# Designing a nanobody against an anti-sigma factor antagonist

The target was an anti-sigma factor antagonist from Actinomycetes.

Target sequence: MADDFSTDVAQDGDATVIHVRGEIDLATCERLRDAIEPHLGPAQTIVLDLSGVAFMDSSCMDLLVQARGRLTSDGGSLVLRNPSNSARLVLAASQAEDLIEADSEVHRPDSN

Starting nanobody, numbered sequentially along the chain: EVQLVESGGGLVQAGGSLRLSCVASGITISGRTLAWYRQPPGNERDWVATIDRYGTKYADSVKGRFTVSRDNAKNTLYLQMNSLEPEDTATYYCWDNRSKIWGQGTLVTVSS

Structure prediction before any mutation:
Amino acid sequence: MADDFSTDVAQDGDATVIHVRGEIDLATCERLRDAIEPHLGPAQTIVLDLSGVAFMDSSCMDLLVQARGRLTSDGGSLVLRNPSNSARLVLAASQAEDLIEADSEVHRPDSN
Amino acid sequence: EVQLVESGGGLVQAGGSLRLSCVASGITISGRTLAWYRQPPGNERDWVATIDRYGTKYADSVKGRFTVSRDNAKNTLYLQMNSLEPEDTATYYCWDNRSKIWGQGTLVTVSS
Repeated sequence: MADDFSTDVAQDGDATVIHVRGEIDLATCERLRDAIEPHLGPAQTIVLDLSGVAFMDSSCMDLLVQARGRLTSDGGSLVLRNPSNSARLVLAASQAEDLIEADSEVHRPDSN
Repeated sequence: EVQLVESGGGLVQAGGSLRLSCVASGITISGRTLAWYRQPPGNERDWVATIDRYGTKYADSVKGRFTVSRDNAKNTLYLQMNSLEPEDTATYYCWDNRSKIWGQGTLVTVSS
């Protein structure tokens, strides 16, 4: 078991940031799901910060896609922040690169 | 104490327009994630539109017809509804993501 897998939760404005550490693989998928599940809800933005993730394979891709689907159908979003280069390759191979937070924000601020 | 008060609902003919207002007190709406939901008679709540500090999002069923906006000076969230159809009939609620508070709702009835 990857005993170093851990998560903690912070707020960044209205977004819930879940900092993930350790490995994301078949052995840890359920722990990742349990970390995400309490934060699903109306118009919720969840950011998974992967800067502490040493290894990621494709085992949990269905979990991530399903969580995003639930959030977007209820007006929110799920994004991945700071994936390693190897994690980016796994996401690309799984056709899930669109989960990755954009490097620059291309949007207009709210205005009157 | 946070309060959200919707208004502007009523009876309108198909093809018509209405603008809903949600006046907030106890919070400053600038930069916050706010959303409109609707509950058709006898059905579950459906997401309609979200505005956050980056922009706006819409459910597919209302894209191109509805516009969410805010007036920071009046602390008011708006939903402009154009080209109304009978299936838009519902009680419309505003939602504040940070406080987890719903408004009381305003009824919109679209007659054929």

Every structure and every statement about binding here comes from computation, not from experiment.

## Round 1: R32L + N97Y

The starting design served as the current lead for R32L + N97Y. In the binder's CDR1, R32 only grazed target D14, while N97 in CDR3 hydrogen-bonded to the backbone of target P42 and A43. The variant was expected to be a much weaker binder and was dropped. It had no reliable pose on the target. Tyrosine may have been too bulky for the place asparagine occupied, but the two mutations could not be judged separately.

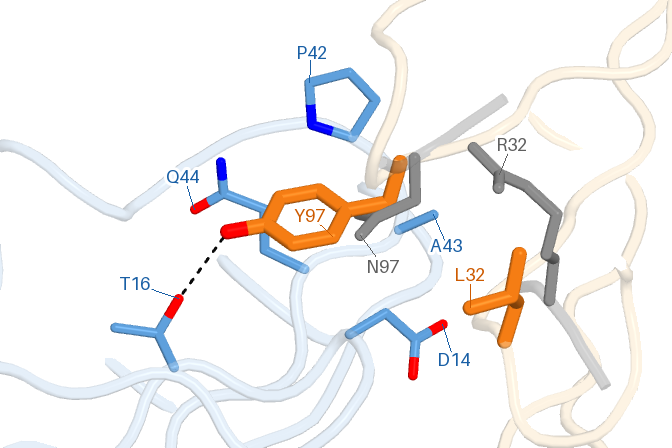
R32L + N97Y near target D14, P42, A43 and Q44, with old side chains in gray, new ones in orange and target residues in blue. Each close-up shows one of several predicted models, with close polar atoms joined by dashes; the text follows the consensus of the predictions, so the two can differ.

## Round 2: Y54F

Y54F removed the hydroxyl from a CDR2 tyrosine that rested against target H107. The variant was expected to be about as strong a binder as the current lead, which stayed in place. F54 made no lasting contact with the target, suggesting that both the hydroxyl and the packing against H107 contributed little.

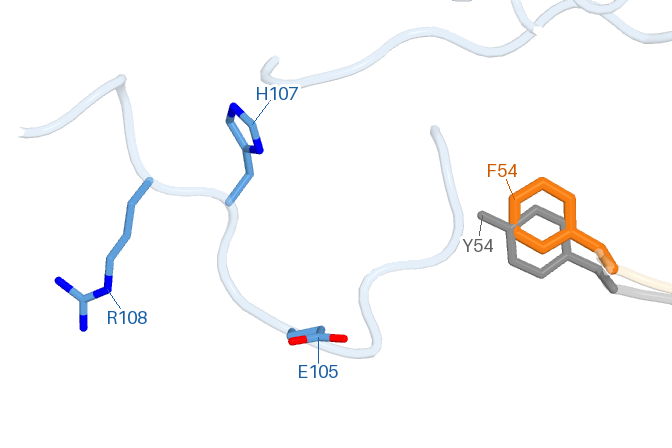
Y54F near target E105, H107 and R108.

## Round 3: A35L

A35L enlarged a CDR1 side chain that lightly touched target A43. A much weaker binder was expected, and alanine was retained. The complex could no longer be modelled with confidence. Position 35 lies between the contact residues T33 and Y37, where leucine probably needed more room than was available.

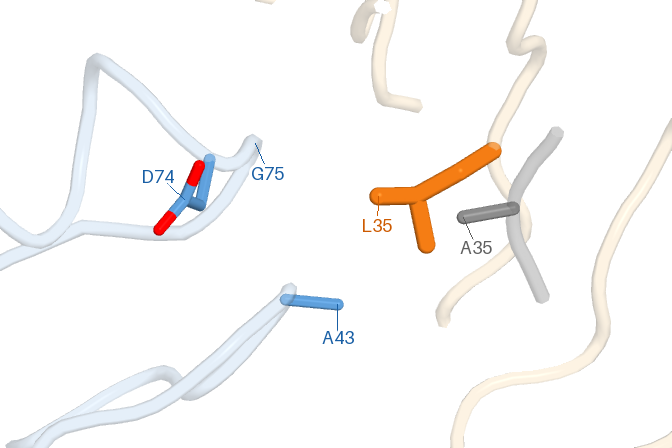
A35L near target A43, D74 and G75.

## Round 4: R98Q

The binder's R98, in CDR3, formed a salt bridge with D14 in a target loop. R98Q replaced it with a neutral amide. This design was expected to be a far weaker binder and was set aside. No dependable pose emerged. Glutamine can donate hydrogen bonds but cannot balance the charge of an aspartate, so the salt bridge was probably an important anchor.

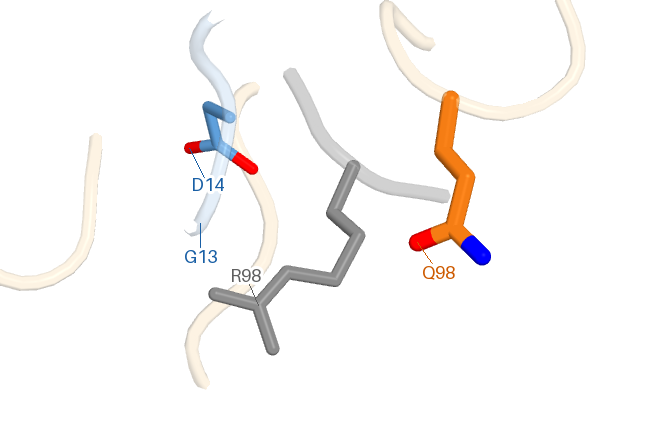
R98Q near target G13 and D14.

## Round 5: T50V + Y54N

T50V + Y54N altered CDR2, where T50 hydrogen-bonded to the backbone of target G75 and Y54 lay against target H107. Together they gave what was expected to be a much weaker binder, so neither was kept. The variant's placement on the target was uncertain. Valine resembles threonine in shape but has no hydroxyl to offer G75. That is a plausible cause, although losing the ring at position 54 could also have mattered.

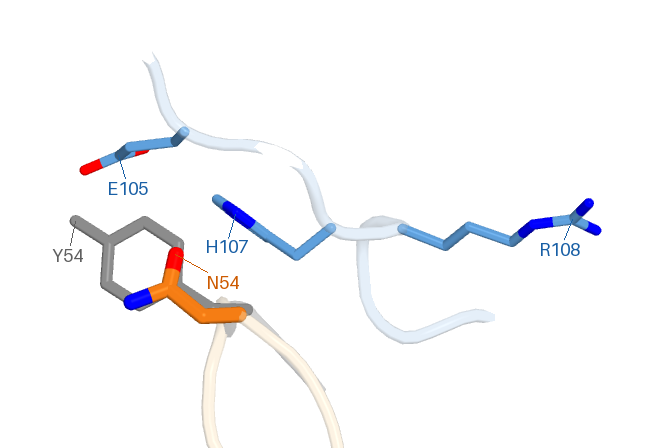
Y54N near target E105, H107 and R108, with the variant laid onto the earlier design's pose.

## Round 6: T33K

T33K changed a CDR1 residue that packed against target D14 and hydrogen-bonded to it through both backbone and side chain. The expectation was a far weaker binder, and the current lead stood. No credible pose was found. A positive charge might seem a good match for aspartate, but the long lysine probably could not reproduce threonine's short-range hydrogen bond.

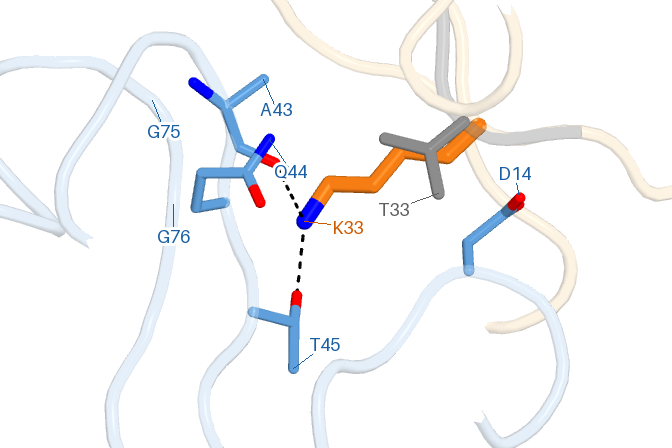
T33K near target D14, A43, Q44 and T45.

## Round 7: T33I

T33I placed a branched, nonpolar side chain where the binder's threonine hydrogen-bonded to target D14. The result was expected to be a much weaker binder and was discarded. It too lacked a reliable pose. Isoleucine shares threonine's branching, so the two substitutions at this position suggested that D14 needed a compact partner bearing a hydroxyl.

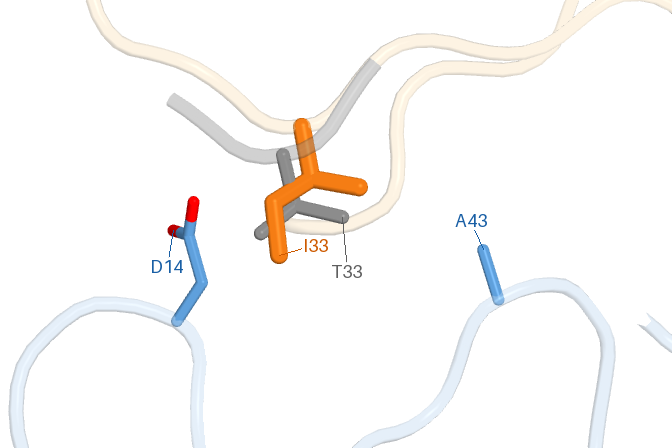
T33I near target D14 and A43.

## Round 8: G31P

G31P stiffened CDR1 at a glycine that made only glancing contact with target D14. The variant was expected to be neither a stronger nor a weaker binder, and it was not adopted. P31 brushed D14 just as lightly, while the binder's Y54 lost its packing against target H107. The loop apparently tolerated proline, and the H107 contact again looked dispensable.

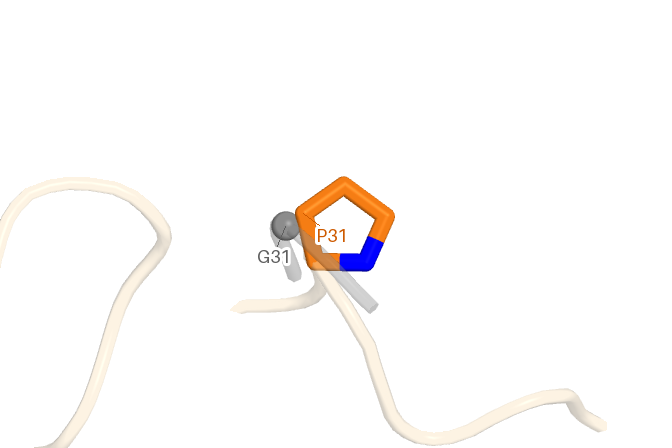
G31P, with no target residue close enough to be drawn.

## Round 9: K57L

In CDR2, K57 hydrogen-bonded to the backbone of target G75 and G76. K57L exchanged its charged side chain for a shorter, nonpolar one. The variant was expected to be a stronger binder and became the current lead.

L57 only skimmed target G75 and R108, but the binder's N97 gained a hydrogen bond to target Q44. Removing a positive charge near R108 may have eased repulsion, and lysine's hydrogen bonds may not have repaid the cost of shedding water from its charged tip.

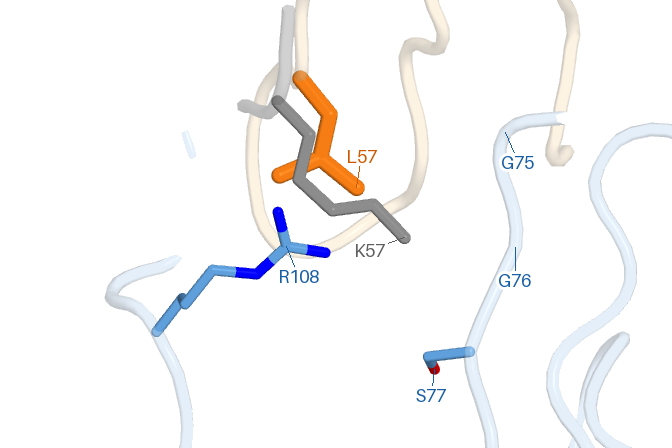
K57L near target G75, G76, S77 and R108.

## Round 10: N97A

N97A trimmed the CDR3 asparagine that now hydrogen-bonded to target Q44 as well as to the backbone of P42 and A43. Against the current lead, which carried K57L, it was expected to be a much weaker binder and was not kept.

A97 packed against target A43 and used its own backbone to hydrogen-bond to Q44. Elsewhere, the salt bridge from binder R53 to target D12 disappeared, as did the hydrogen bond from binder K100 to target Q44. In this background, the amide seemed to support a wider polar network.

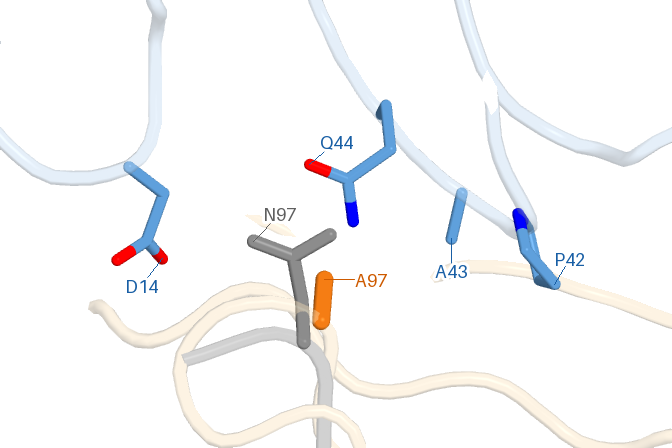
N97A near target D14, P42, A43 and Q44.

## Round 11: N97S

N97S put a small hydroxyl side chain in place of the binder amide that bonded to target P42, A43 and Q44. A far weaker binder was expected, leaving the current lead unchanged. Like alanine, S97 rested on A43 and made a backbone hydrogen bond to Q44. Binder K100 lost its bond to Q44, and binder W102 no longer packed against P42. Serine was probably too short to take over asparagine's role in this setting.

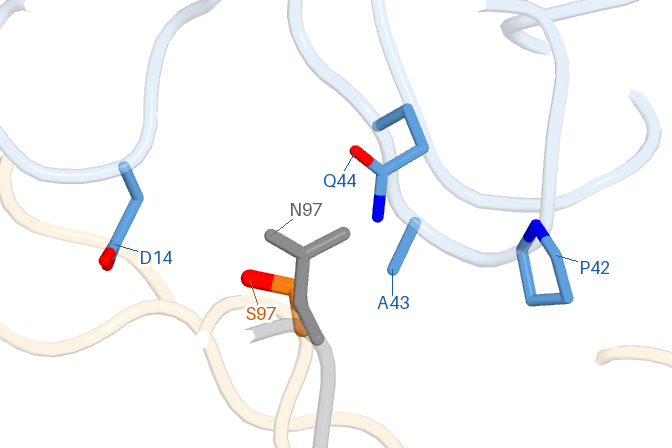
N97S near target D14, P42, A43 and Q44.

## Round 12: D52R + L57N

D52R + L57N reversed one CDR2 charge and made a nearby side chain polar. D52 had formed a salt bridge with target R108, and L57 had lightly touched target G75 and R108. The pair was expected to make a weaker binder and was not carried forward.

R52 hydrogen-bonded to target T45 and the backbone of G75, while N57 had no steady partner. The binder also lost the R53 salt bridge to target D12, the N97 bond to target P42 and the packing of R98 against target D14. These losses may have outweighed the new bonds, but neither mutation could be blamed individually.

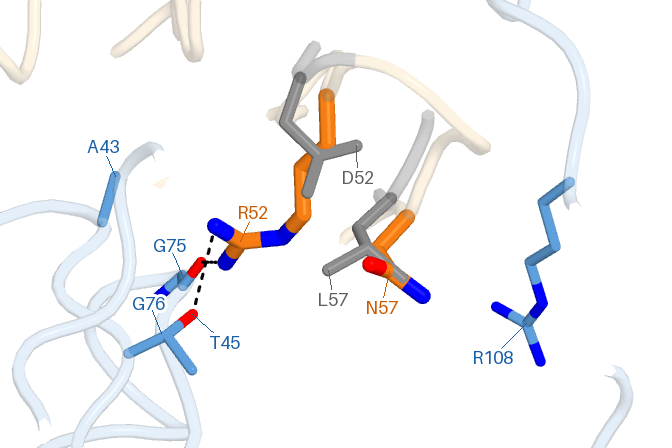
D52R + L57N near target T45, G75, G76 and R108.

## Round 13: D52M

D52M replaced the binder aspartate paired with target R108 by a flexible, nonpolar methionine. This was expected to be a much weaker binder, so D52 remained. No trustworthy pose was obtained. Methionine may have suited these polar surroundings poorly, removing a salt bridge without offering another polar interaction.

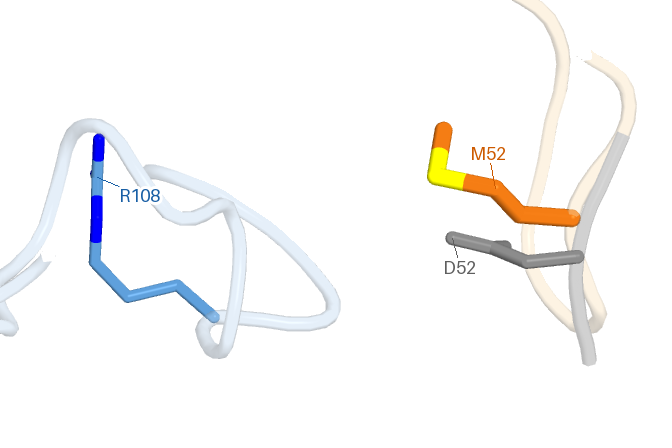
D52M near target R108.

## Round 14: Y54Q + R98H

Y54Q + R98H changed the CDR2 ring that lay against target H107 and the CDR3 arginine that packed and formed a salt bridge with target D14. The double mutant was expected to be a far weaker binder and was dropped. Its pose could not be established. Histidine is shorter than arginine and mostly uncharged at neutral pH, so a lost D14 salt bridge would fit round 4, though Y54Q may have contributed.

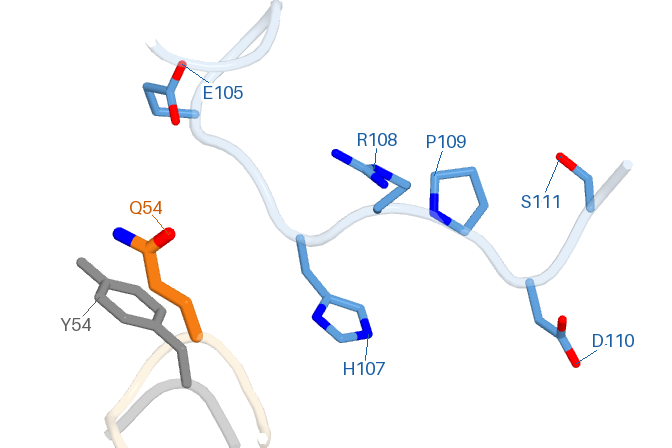
Y54Q near target E105, H107, R108 and D110.

## Round 15: G55W

G55W introduced the largest side chain at a CDR2 glycine with no steady target contact. Expected to be a much weaker binder, the variant did not replace the current lead. It had no well-defined pose. Glycine permits backbone angles that other residues disfavor, so tryptophan may have distorted the loop or crowded its surroundings.

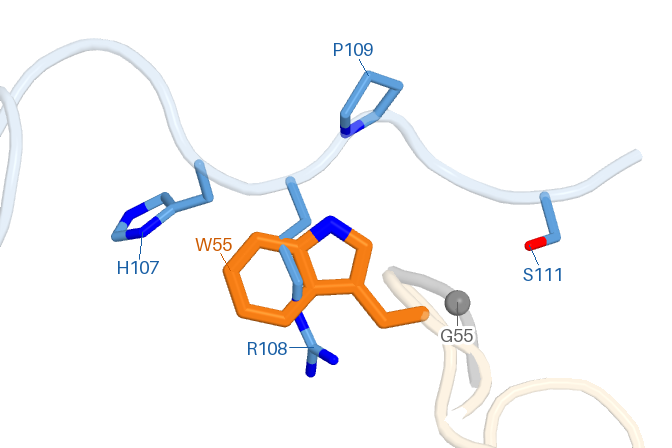
G55W near target H107, R108, P109 and S111, with the variant laid onto the earlier design's pose.

## Round 16: G55S

G55S added only a small side chain to the same binder glycine, which had no lasting partner on the target. A weaker binder was expected, and glycine was kept. S55 made no steady contact either, and the binder's distant W102 lost its packing against target P42. The setback was smaller than with tryptophan, consistent with a loop that preferred glycine and suffered more as bulk increased.

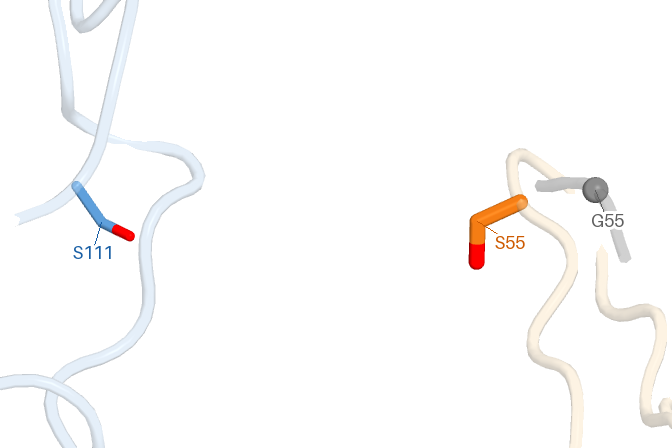
G55S near target S111.

## Round 17: T33K + G55L

T33K + G55L changed the CDR1 threonine that hydrogen-bonded to target D14 and the CDR2 glycine that lacked a steady contact. The combination was expected to be a much weaker binder and was set aside. It could not be placed reliably on the target. Substitutions at each position had already been unfavorable alone, so either could have been responsible.

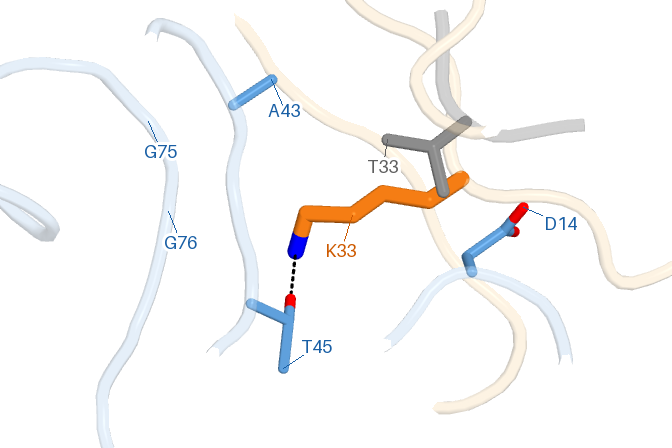
T33K near target D14, A43, T45 and G75.

## Round 18: D52N

D52N preserved the shape of the binder aspartate that paired with target R108 but removed its charge. The variant was expected to be a weaker binder, and the current lead held. N52 made no persistent target contact. As with methionine, the salt bridge was lost without a replacement, though asparagine's polarity may explain the smaller penalty.

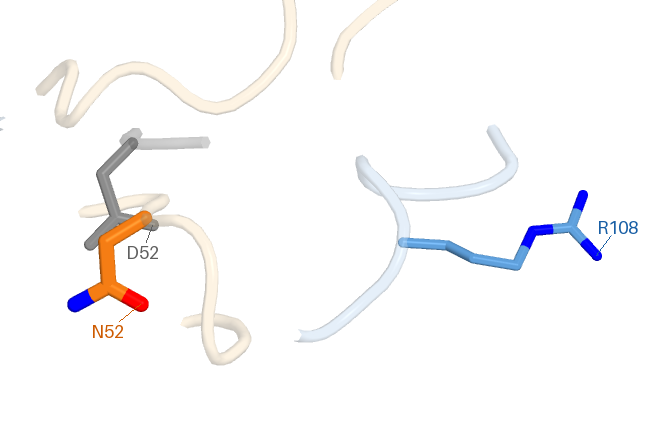
D52N near target R108.

## Round 19: D52R + N97A

D52R + N97A changed the CDR2 aspartate that formed a salt bridge with target R108 and the CDR3 asparagine that hydrogen-bonded to target P42, A43 and Q44. This pair was expected to make a stronger binder and became the current lead.

R52 only brushed target T45 and S77. As in round 10, A97 packed against target A43 and made a backbone hydrogen bond to Q44, while binder R53 and K100 lost their links to target D12 and Q44. The contacts did not explain the gain. Because N97A alone had been strongly unfavorable, arginine at position 52 apparently made the difference in the alanine background. D52R was never tested alone, so its value beside N97 remained unknown.

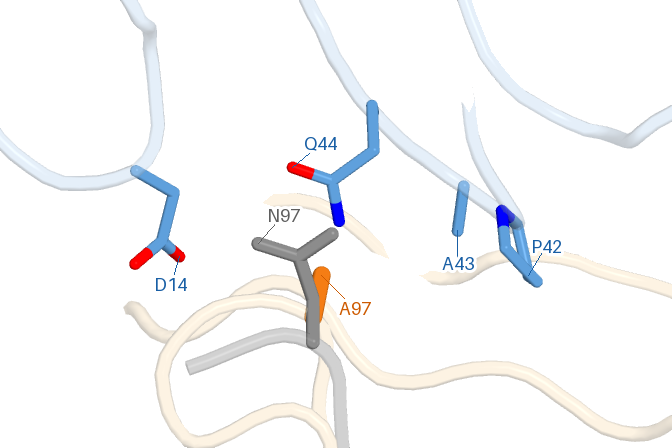
N97A near target D14, P42, A43 and Q44.

## The best design and what the target favors

The best design carried D52R + K57L + N97A. It was expected to be a much stronger binder than the starting nanobody, although its modelled interface was only moderately confident.

Final sequence: EVQLVESGGGLVQAGGSLRLSCVASGITISGRTLAWYRQPPGNERDWVATIRRYGTLYADSVKGRFTVSRDNAKNTLYLQMNSLEPEDTATYYCWDARSKIWGQGTLVTVSS

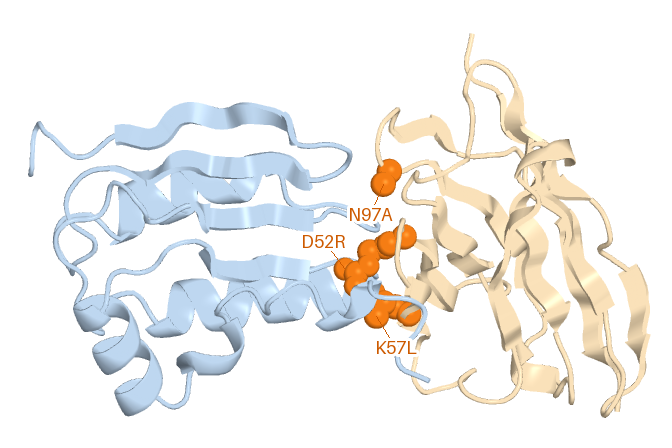
The whole final complex, with the target in pale blue, the binder in pale orange and side chains that differ from the start as orange spheres.

The predictions favored two partners for target D14: a compact hydroxyl side chain at binder T33 and a long, positively charged one at R98. Around target P42, A43, D74 and G75, the binder's aromatic Y37, W47, W95 and W102 supplied packing, while Y37, T50 and W95 hydrogen-bonded to the target backbone. The aromatics were never mutated and T50 was changed only in a pair, so their importance rested mainly on the modelled contacts.

The predictions also favored leucine over lysine at binder position 57, a small residue at 35 and glycine at 55. Positions 52 and 97 were best chosen together: aspartate went with asparagine, but arginine with alanine fared better. Proline at 31 and phenylalanine at 54 were tolerated without benefit. The changes to avoid were removing the hydroxyl at 33 or the charge at 98, adding bulk at 35 or 55, placing a neutral residue at 52, and shortening N97 while D52 remained.